Scientist: The target is a TetR family transcriptional regulator from Bacillota: MNKQPEITEKTRQTFINVFCDLYCRKPIEKISIQEIANQSGYNRSTFYQYFTDIYELLDCVEERMLKSIKEEMAGREFSTHTIQDALQCLENAEEITVLKAVLGDYGSVHFVERLKREIPFERLIMDFSTDDVLAPYIIEFYISTLISMFRLWIHRDKDLSSEELIKLIDSLFSKGITPYHIFGTVNPQRSGV

The starting design is a 63-residue minibinder: MSKRERTKRRQLRFLRAELEAAENDPEATEDAKKVIRTLIEMVKKGNLLLVQPMLLFMRAIAR

Modelled complex:
Amino acid sequence: MNKQPEITEKTRQTFINVFCDLYCRKPIEKISIQEIANQSGYNRSTFYQYFTDIYELLDCVEERMLKSIKEEMAGREFSTHTIQDALQCLENAEEITVLKAVLGDYGSVHFVERLKREIPFERLIMDFSTDDVLAPYIIEFYISTLISMFRLWIHRDKDLSSEELIKLIDSLFSKGITPYHIFGTVNPQRSGV
Amino acid sequence: MSKRERTKRRQLRFLRAELEAAENDPEATEDAKKVIRTLIEMVKKGNLLLVQPMLLFMRAIAR
């Protein structure tokens, strides 16, 4: 009836990892359950023990990421390992594949639209806003830029350190693009802090 | 105390606790410690609008 929790979750994660690898390369409509099961080393009947279909699998992946954000917004205290765990996940090939899929060519529109719909970023950011007319534009700028910068970084295989990326984002938000003008000015070095 | 000051104190308390945990963890990387220190400096300088969504993204990644 119930399998050992570790074994069962390992099988679920295997299906997720195979799906995400495929989702990096093609739209969800071109991914079959048979293909996922075969590449996972299982059969279709085993897949159906974990998911009713591929769309439920995708929902599971997206909801796990959104649940963490929603719990933070409910005032639950952060783990003292949040940043360390995030950086460790970014060094794990299977975790990177999940991020590349969800933020990739075929997944990113669906996930980003869901994120904007389900996460009330205006409440998180508006604590500091004083202008209701401008707030939607400012929020869009912050959220879309952060997601786009992170997506680019992941797909370039993290060609900056995490510290360098954070400092670049901080500089762009505080100083705009003026320090980085390539034509006719002396710009800061990329590694400058 | 203002909302801004409460947010700043909460962010610093959290980030300093994570830095201490990382400094006492032999598995923690220097990259992690550098990132935490950078976020602390951003909060101390008042860059609270940027730090909060960054922490949420890291939470989503880390789960």

How does it sit?

Colleague: Its third helix lies along a largely hydrophobic target surface that includes Leu124, Tyr142 and Leu146. The second helix meets target Ile83 and Glu163, and the first reaches the loop around target Phe78. Every structure and outcome here is a computed estimate, and none is measured.

Scientist: What does a candidate with p.Met42His and p.Leu48Gln do?

Colleague: It is predicted to impair binding. Binder His42 touches target Asp170 as methionine does, while Gln48 loses leucine's contact with target Phe128. Either substitution could be responsible.

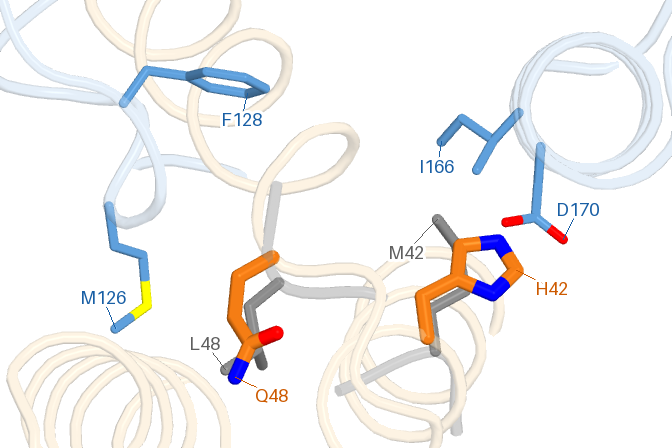
Substitutions p.Met42His and p.Leu48Gln near target Asp170 and Phe128, with old side chains gray, new ones orange and target residues blue. Only one of the repeated predictions is pictured each time, with dashes for its possible hydrogen bonds; the discussion ignores those that don't recur across predictions.

Scientist: And p.Leu49Ile with p.Leu56Ile?

Colleague: They are predicted to be neutral, so the parent sequence stays. Binder Ile49 keeps the same partners, and Ile56 trades target Glu72 for Ile69 while retaining Leu124. Both remain similarly sized and hydrophobic.

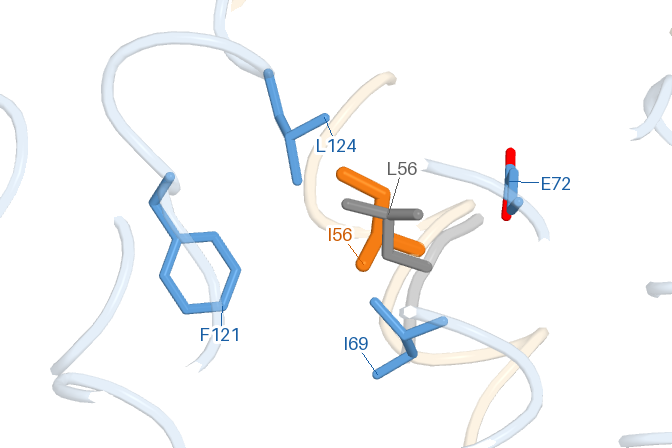
Substitution p.Leu56Ile with target Ile69, Glu72 and Leu124.

Scientist: What about p.Gln52Leu and p.Ala62Met?

Colleague: Predicted affinity falls. Binder Leu52 adds target Glu72, and Met62 trades target Ala86 for Cys89. Binder Leu56 and Ile61 each lose a hydrophobic contact, so the substitutions may disturb neighboring packing.

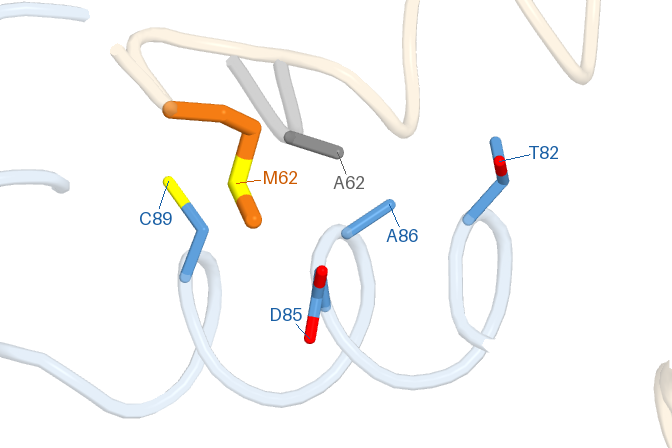
Substitution p.Ala62Met with target Asp85, Ala86 and Cys89.

Scientist: How do p.Phe14Tyr and p.Glu18Lys fare?

Colleague: They are predicted to be strongly deleterious. Binder Tyr14 and Lys18 both hydrogen-bond to the backbone of target Phe78, but Glu18's bonds to the backbone of target Thr82, Ile83 and Gln84 vanish. A carboxylate can accept hydrogen bonds from backbone amides at a helix start, which lysine cannot do.

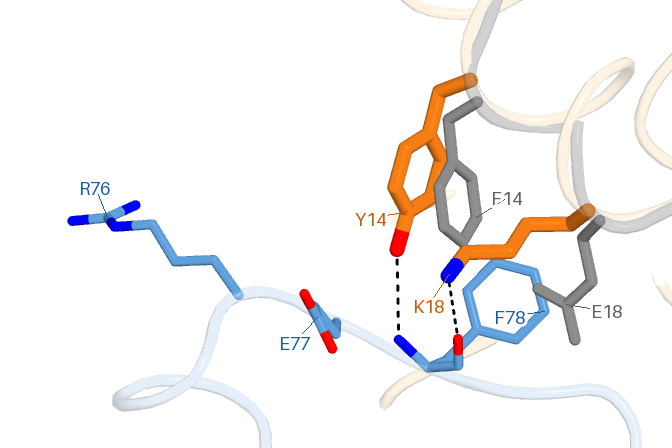
Substitutions p.Glu18Lys and p.Phe14Tyr near target Phe78, with the old binder laid onto the new pose.

Scientist: And p.Leu56Ala with p.Ala62Asn?

Colleague: That candidate is inferior by the score. Binder Asn62 gains hydrogen bonds to the backbone of target Thr82 and Ala86, but Ala56 hardly reaches target Leu124. The lost packing may outweigh the new bonds.

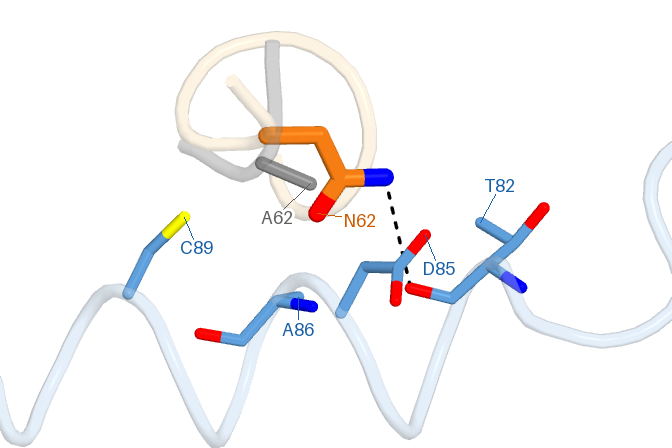
Substitution p.Ala62Asn with target Thr82, Asp85 and Ala86.

Scientist: What comes of p.Lys3Arg and p.Leu48Ile?

Colleague: They are predicted to improve binding, and both enter the parent sequence. Binder Arg3 rests against target Asp127, an opposite charge that lysine only grazes. Ile48 loses steady contact with target Phe128, suggesting that contact is dispensable.

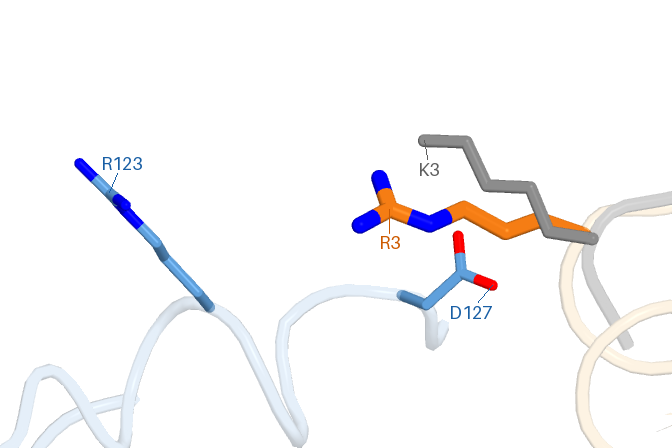
Substitution p.Lys3Arg with target Arg123 and Asp127.

Scientist: What about p.Met58Phe and p.Ala60Gly?

Colleague: They are predicted to be harmless, with no gain, and are not kept. Binder Phe58 adds target Ile166, while Gly60 largely gives up target Met65 and Ile69. The effects might cancel, or both be small.

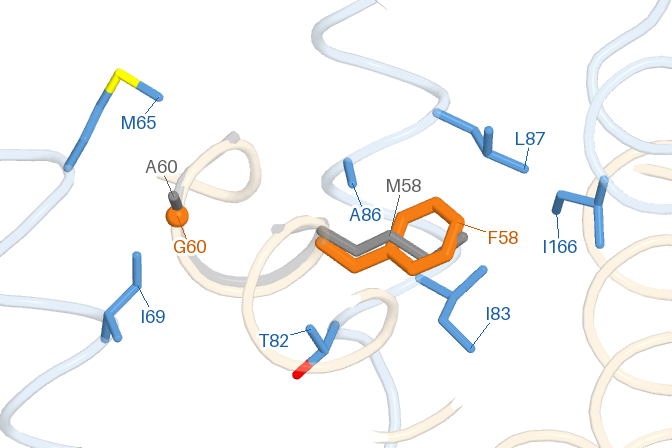
Substitutions p.Met58Phe and p.Ala60Gly with target Met65, Ile69, Ile83 and Ile166.

Scientist: And p.Asp31Glu with p.Asn47Gln?

Colleague: Predicted affinity rises, and both are carried forward. Binder Asp31 only brushes target Leu87, whereas the longer glutamate hydrogen-bonds to the side chain and backbone of target Ser162. Gln47 preserves the bond to target Asp170. The extra reach plausibly helps, though neither substitution appears alone.

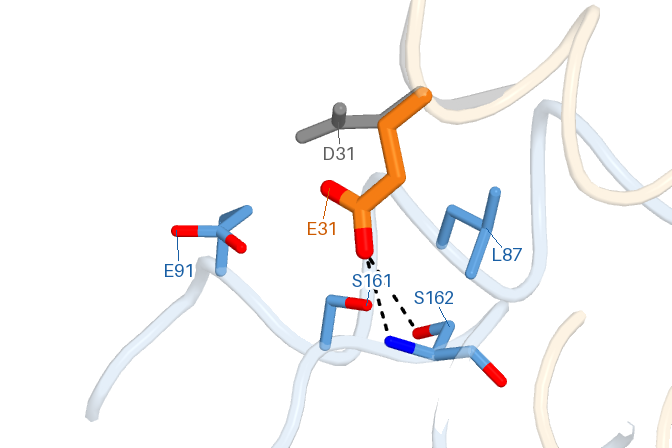
Substitution p.Asp31Glu with target Leu87 and Ser162.

Scientist: How about p.Arg4Glu and p.Arg59Met?

Colleague: They are predicted to be neutral, leaving the parent sequence unchanged. Binder Glu4 lets go of target Phe128, while Met59 keeps target Ser68 and Glu72 and adds Phe78. Neither arginine seems essential.

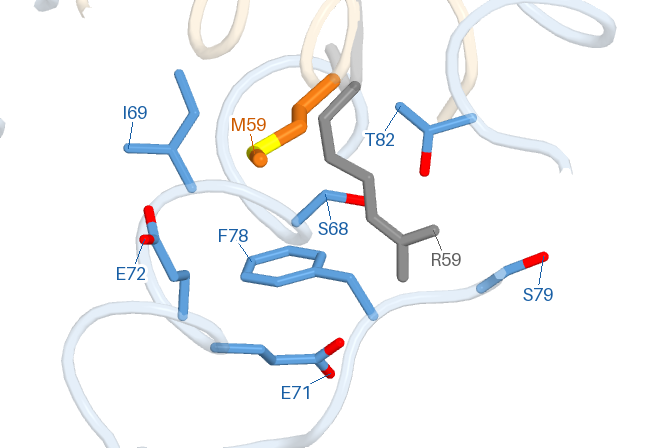
Substitution p.Arg59Met with target Ser68, Glu72 and Phe78.

Scientist: What do p.Leu50Glu and p.Ala60Ser do?

Colleague: They are predicted to be very harmful. Binder Leu50 nestles among target Tyr142, Leu146, Ile169 and Phe173. Glutamate keeps only Phe173 and brings its charge near target Asp170, probably adding repulsion to lost packing. Ser60 keeps target Ile69 and adds Met65.

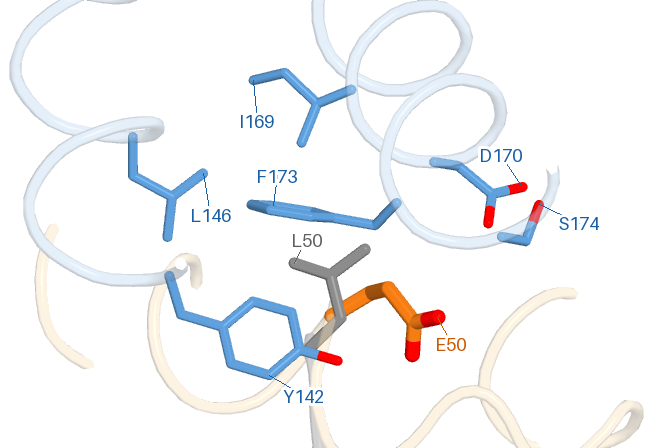
Substitution p.Leu50Glu with target Leu146, Ile169, Asp170 and Phe173.

Scientist: And p.Ala32Ser with p.Leu55Ala?

Colleague: Predicted affinity falls sharply, which the contacts don't readily explain. Both binder positions make only marginal target contact in the parent sequence. Perhaps these residues support the binder's own fold.

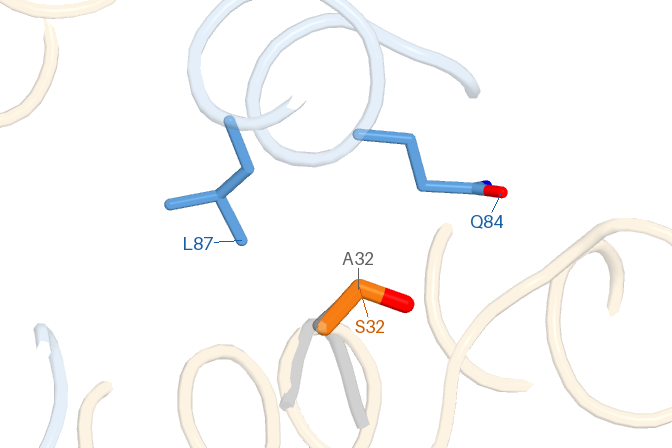
Substitution p.Ala32Ser with target Gln84 and Leu87.

Scientist: What about p.Glu18Ile and p.Leu56Phe?

Colleague: That candidate is far inferior by the score. Binder Phe56 adds target Met73, but isoleucine's side chain cannot hydrogen-bond, and Glu18's bonds to the backbone of target Thr82, Ile83 and Gln84 disappear. The echo of the lysine result points toward position 18.

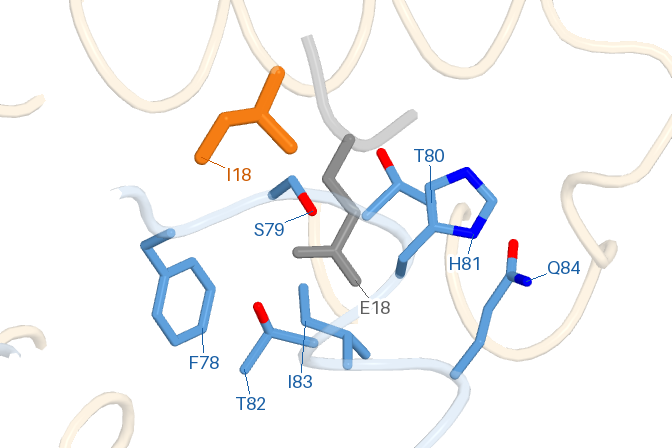
Substitution p.Glu18Ile with the target stretch from Phe78 to Gln84.

Scientist: How do p.Ala28Leu and p.Leu50Lys fare?

Colleague: They are predicted to impair binding greatly. Binder Leu28 gains packing against target Thr80, His81 and Gln84, though Glu18 loses the first two. Lys50 hydrogen-bonds to target Ser174 but abandons Leu146 and Ile169, so a positive charge seems no better suited here than a negative one.

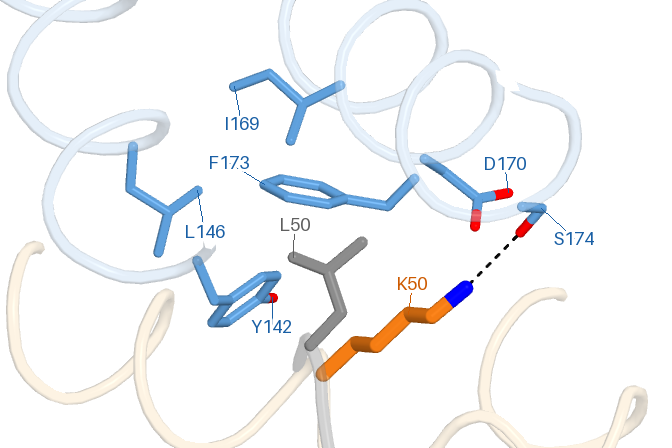
Substitution p.Leu50Lys with target Leu146, Ile169, Phe173 and Ser174.

Scientist: And p.Ala22Gln with p.Met42Ser?

Colleague: The pair is predicted to be strongly deleterious. Binder position 22 stays peripheral. Ser42 replaces methionine's packing on target Ile166 and Asp170 with a hydrogen bond to Asp170, while binder Gln47 loses its own bond there. A small polar residue may cover this patch poorly.

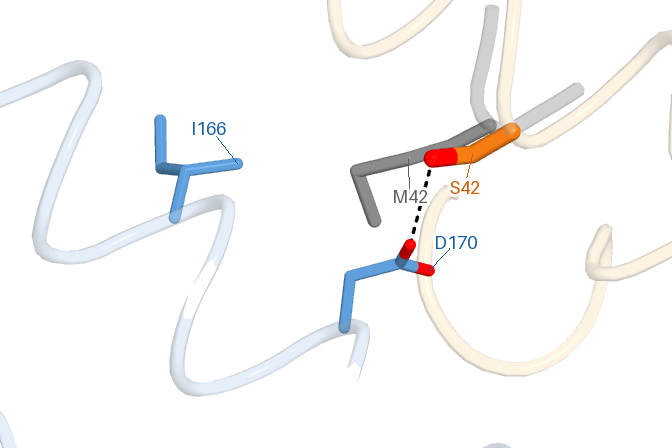
Substitution p.Met42Ser with target Ile166 and Asp170.

Scientist: What about p.Leu49Ile with p.Leu50Gln?

Colleague: Predicted affinity falls steeply. Binder Ile49 loses target Phe128, and Gln50 retains only target Phe173. Since p.Leu49Ile is tolerated in an earlier candidate, glutamine is the likelier cause, suggesting that even uncharged polar residues suit position 50 badly.

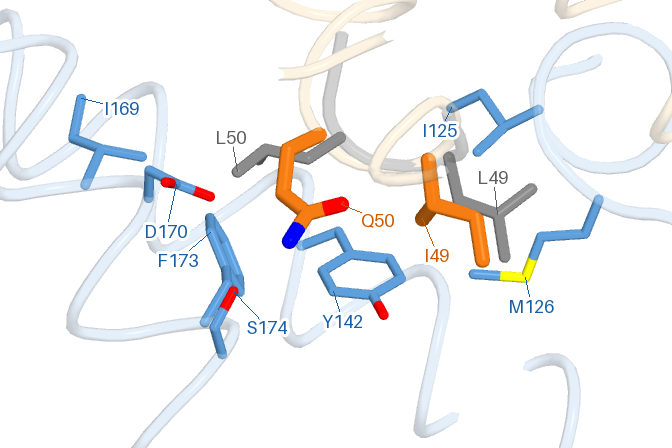
Substitutions p.Leu50Gln and p.Leu49Ile with target Ile125, Tyr142, Ile169 and Phe173.

Scientist: And p.Pro53Ile with p.Met58Ala?

Colleague: They are predicted to be beneficial, and both join the parent sequence. Binder Pro53 contacts target Leu146, while isoleucine also reaches Tyr142 and Ile143 and restores a backbone amide within the helix. That may more than compensate for Ala58 mostly releasing target Ile83 and Ala86.

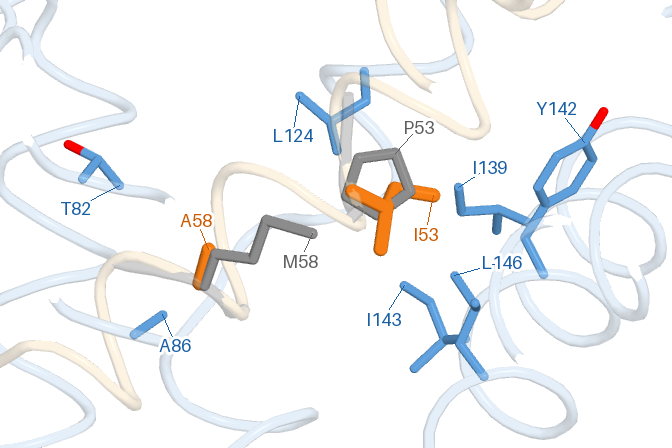
Substitutions p.Pro53Ile and p.Met58Ala with target Ala86, Tyr142, Ile143 and Leu146.

Scientist: What do p.Phe14Lys and p.Gln47Met do?

Colleague: They are predicted to be neutral and are not kept. Binder Lys14 forms a salt bridge with target Glu72 as binder Arg10 loses its own. Met47 exchanges hydrogen bonds to target Asp170 for packing on Phe173 and Ser174. Both look like even trades.

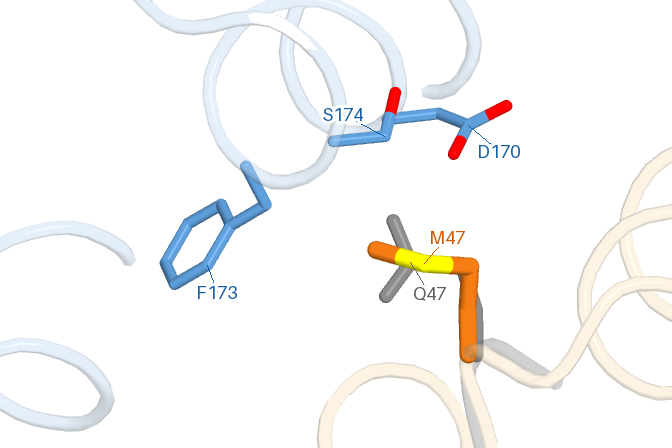
Substitution p.Gln47Met with target Asp170, Phe173 and Ser174.

Scientist: Which design is best overall?

Colleague: The one carrying p.Lys3Arg, p.Asp31Glu, p.Asn47Gln, p.Leu48Ile, p.Pro53Ile and p.Met58Ala. It is far superior to the start by the score, and its interface is confidently predicted: MSRRERTKRRQLRFLRAELEAAENDPEATEEAKKVIRTLIEMVKKGQILLVQIMLLFARAIAR

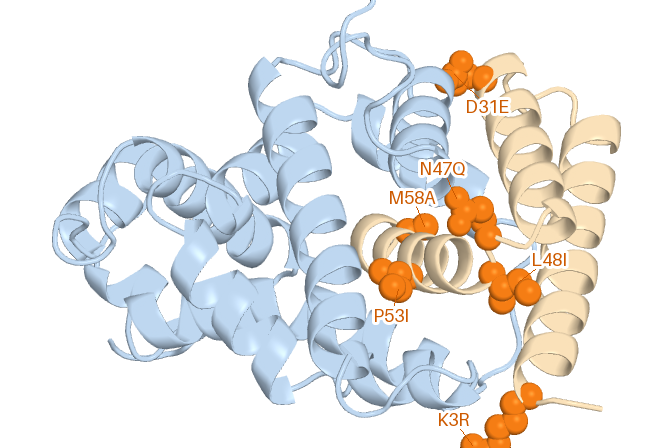
The final complex, with the target pale blue, the binder pale orange and side chains that differ from the start as orange spheres.

Scientist: So what does this target want from a binder?

Colleague: The predictions favor a hydrophobic third helix, with binder Leu50 among target Tyr142, Leu146, Ile169 and Phe173, Ile53 against target Ile143, and leucine or isoleucine at binder positions 49 and 56. Around it, they favor binder Glu18 bonding to the backbone of target residues 82 to 84, Glu31 reaching target Ser162, Arg3 beside target Asp127, and Met42 covering target Ile166. Binder positions 4, 14, 47, 58 and 59 appear more forgiving.

They disfavor polar or charged residues at binder position 50 and replacing Glu18, and more tentatively shrinking Met42, Leu55 or Leu56, or enlarging Ala62. Because the substitutions come in pairs, each individual preference remains an inference.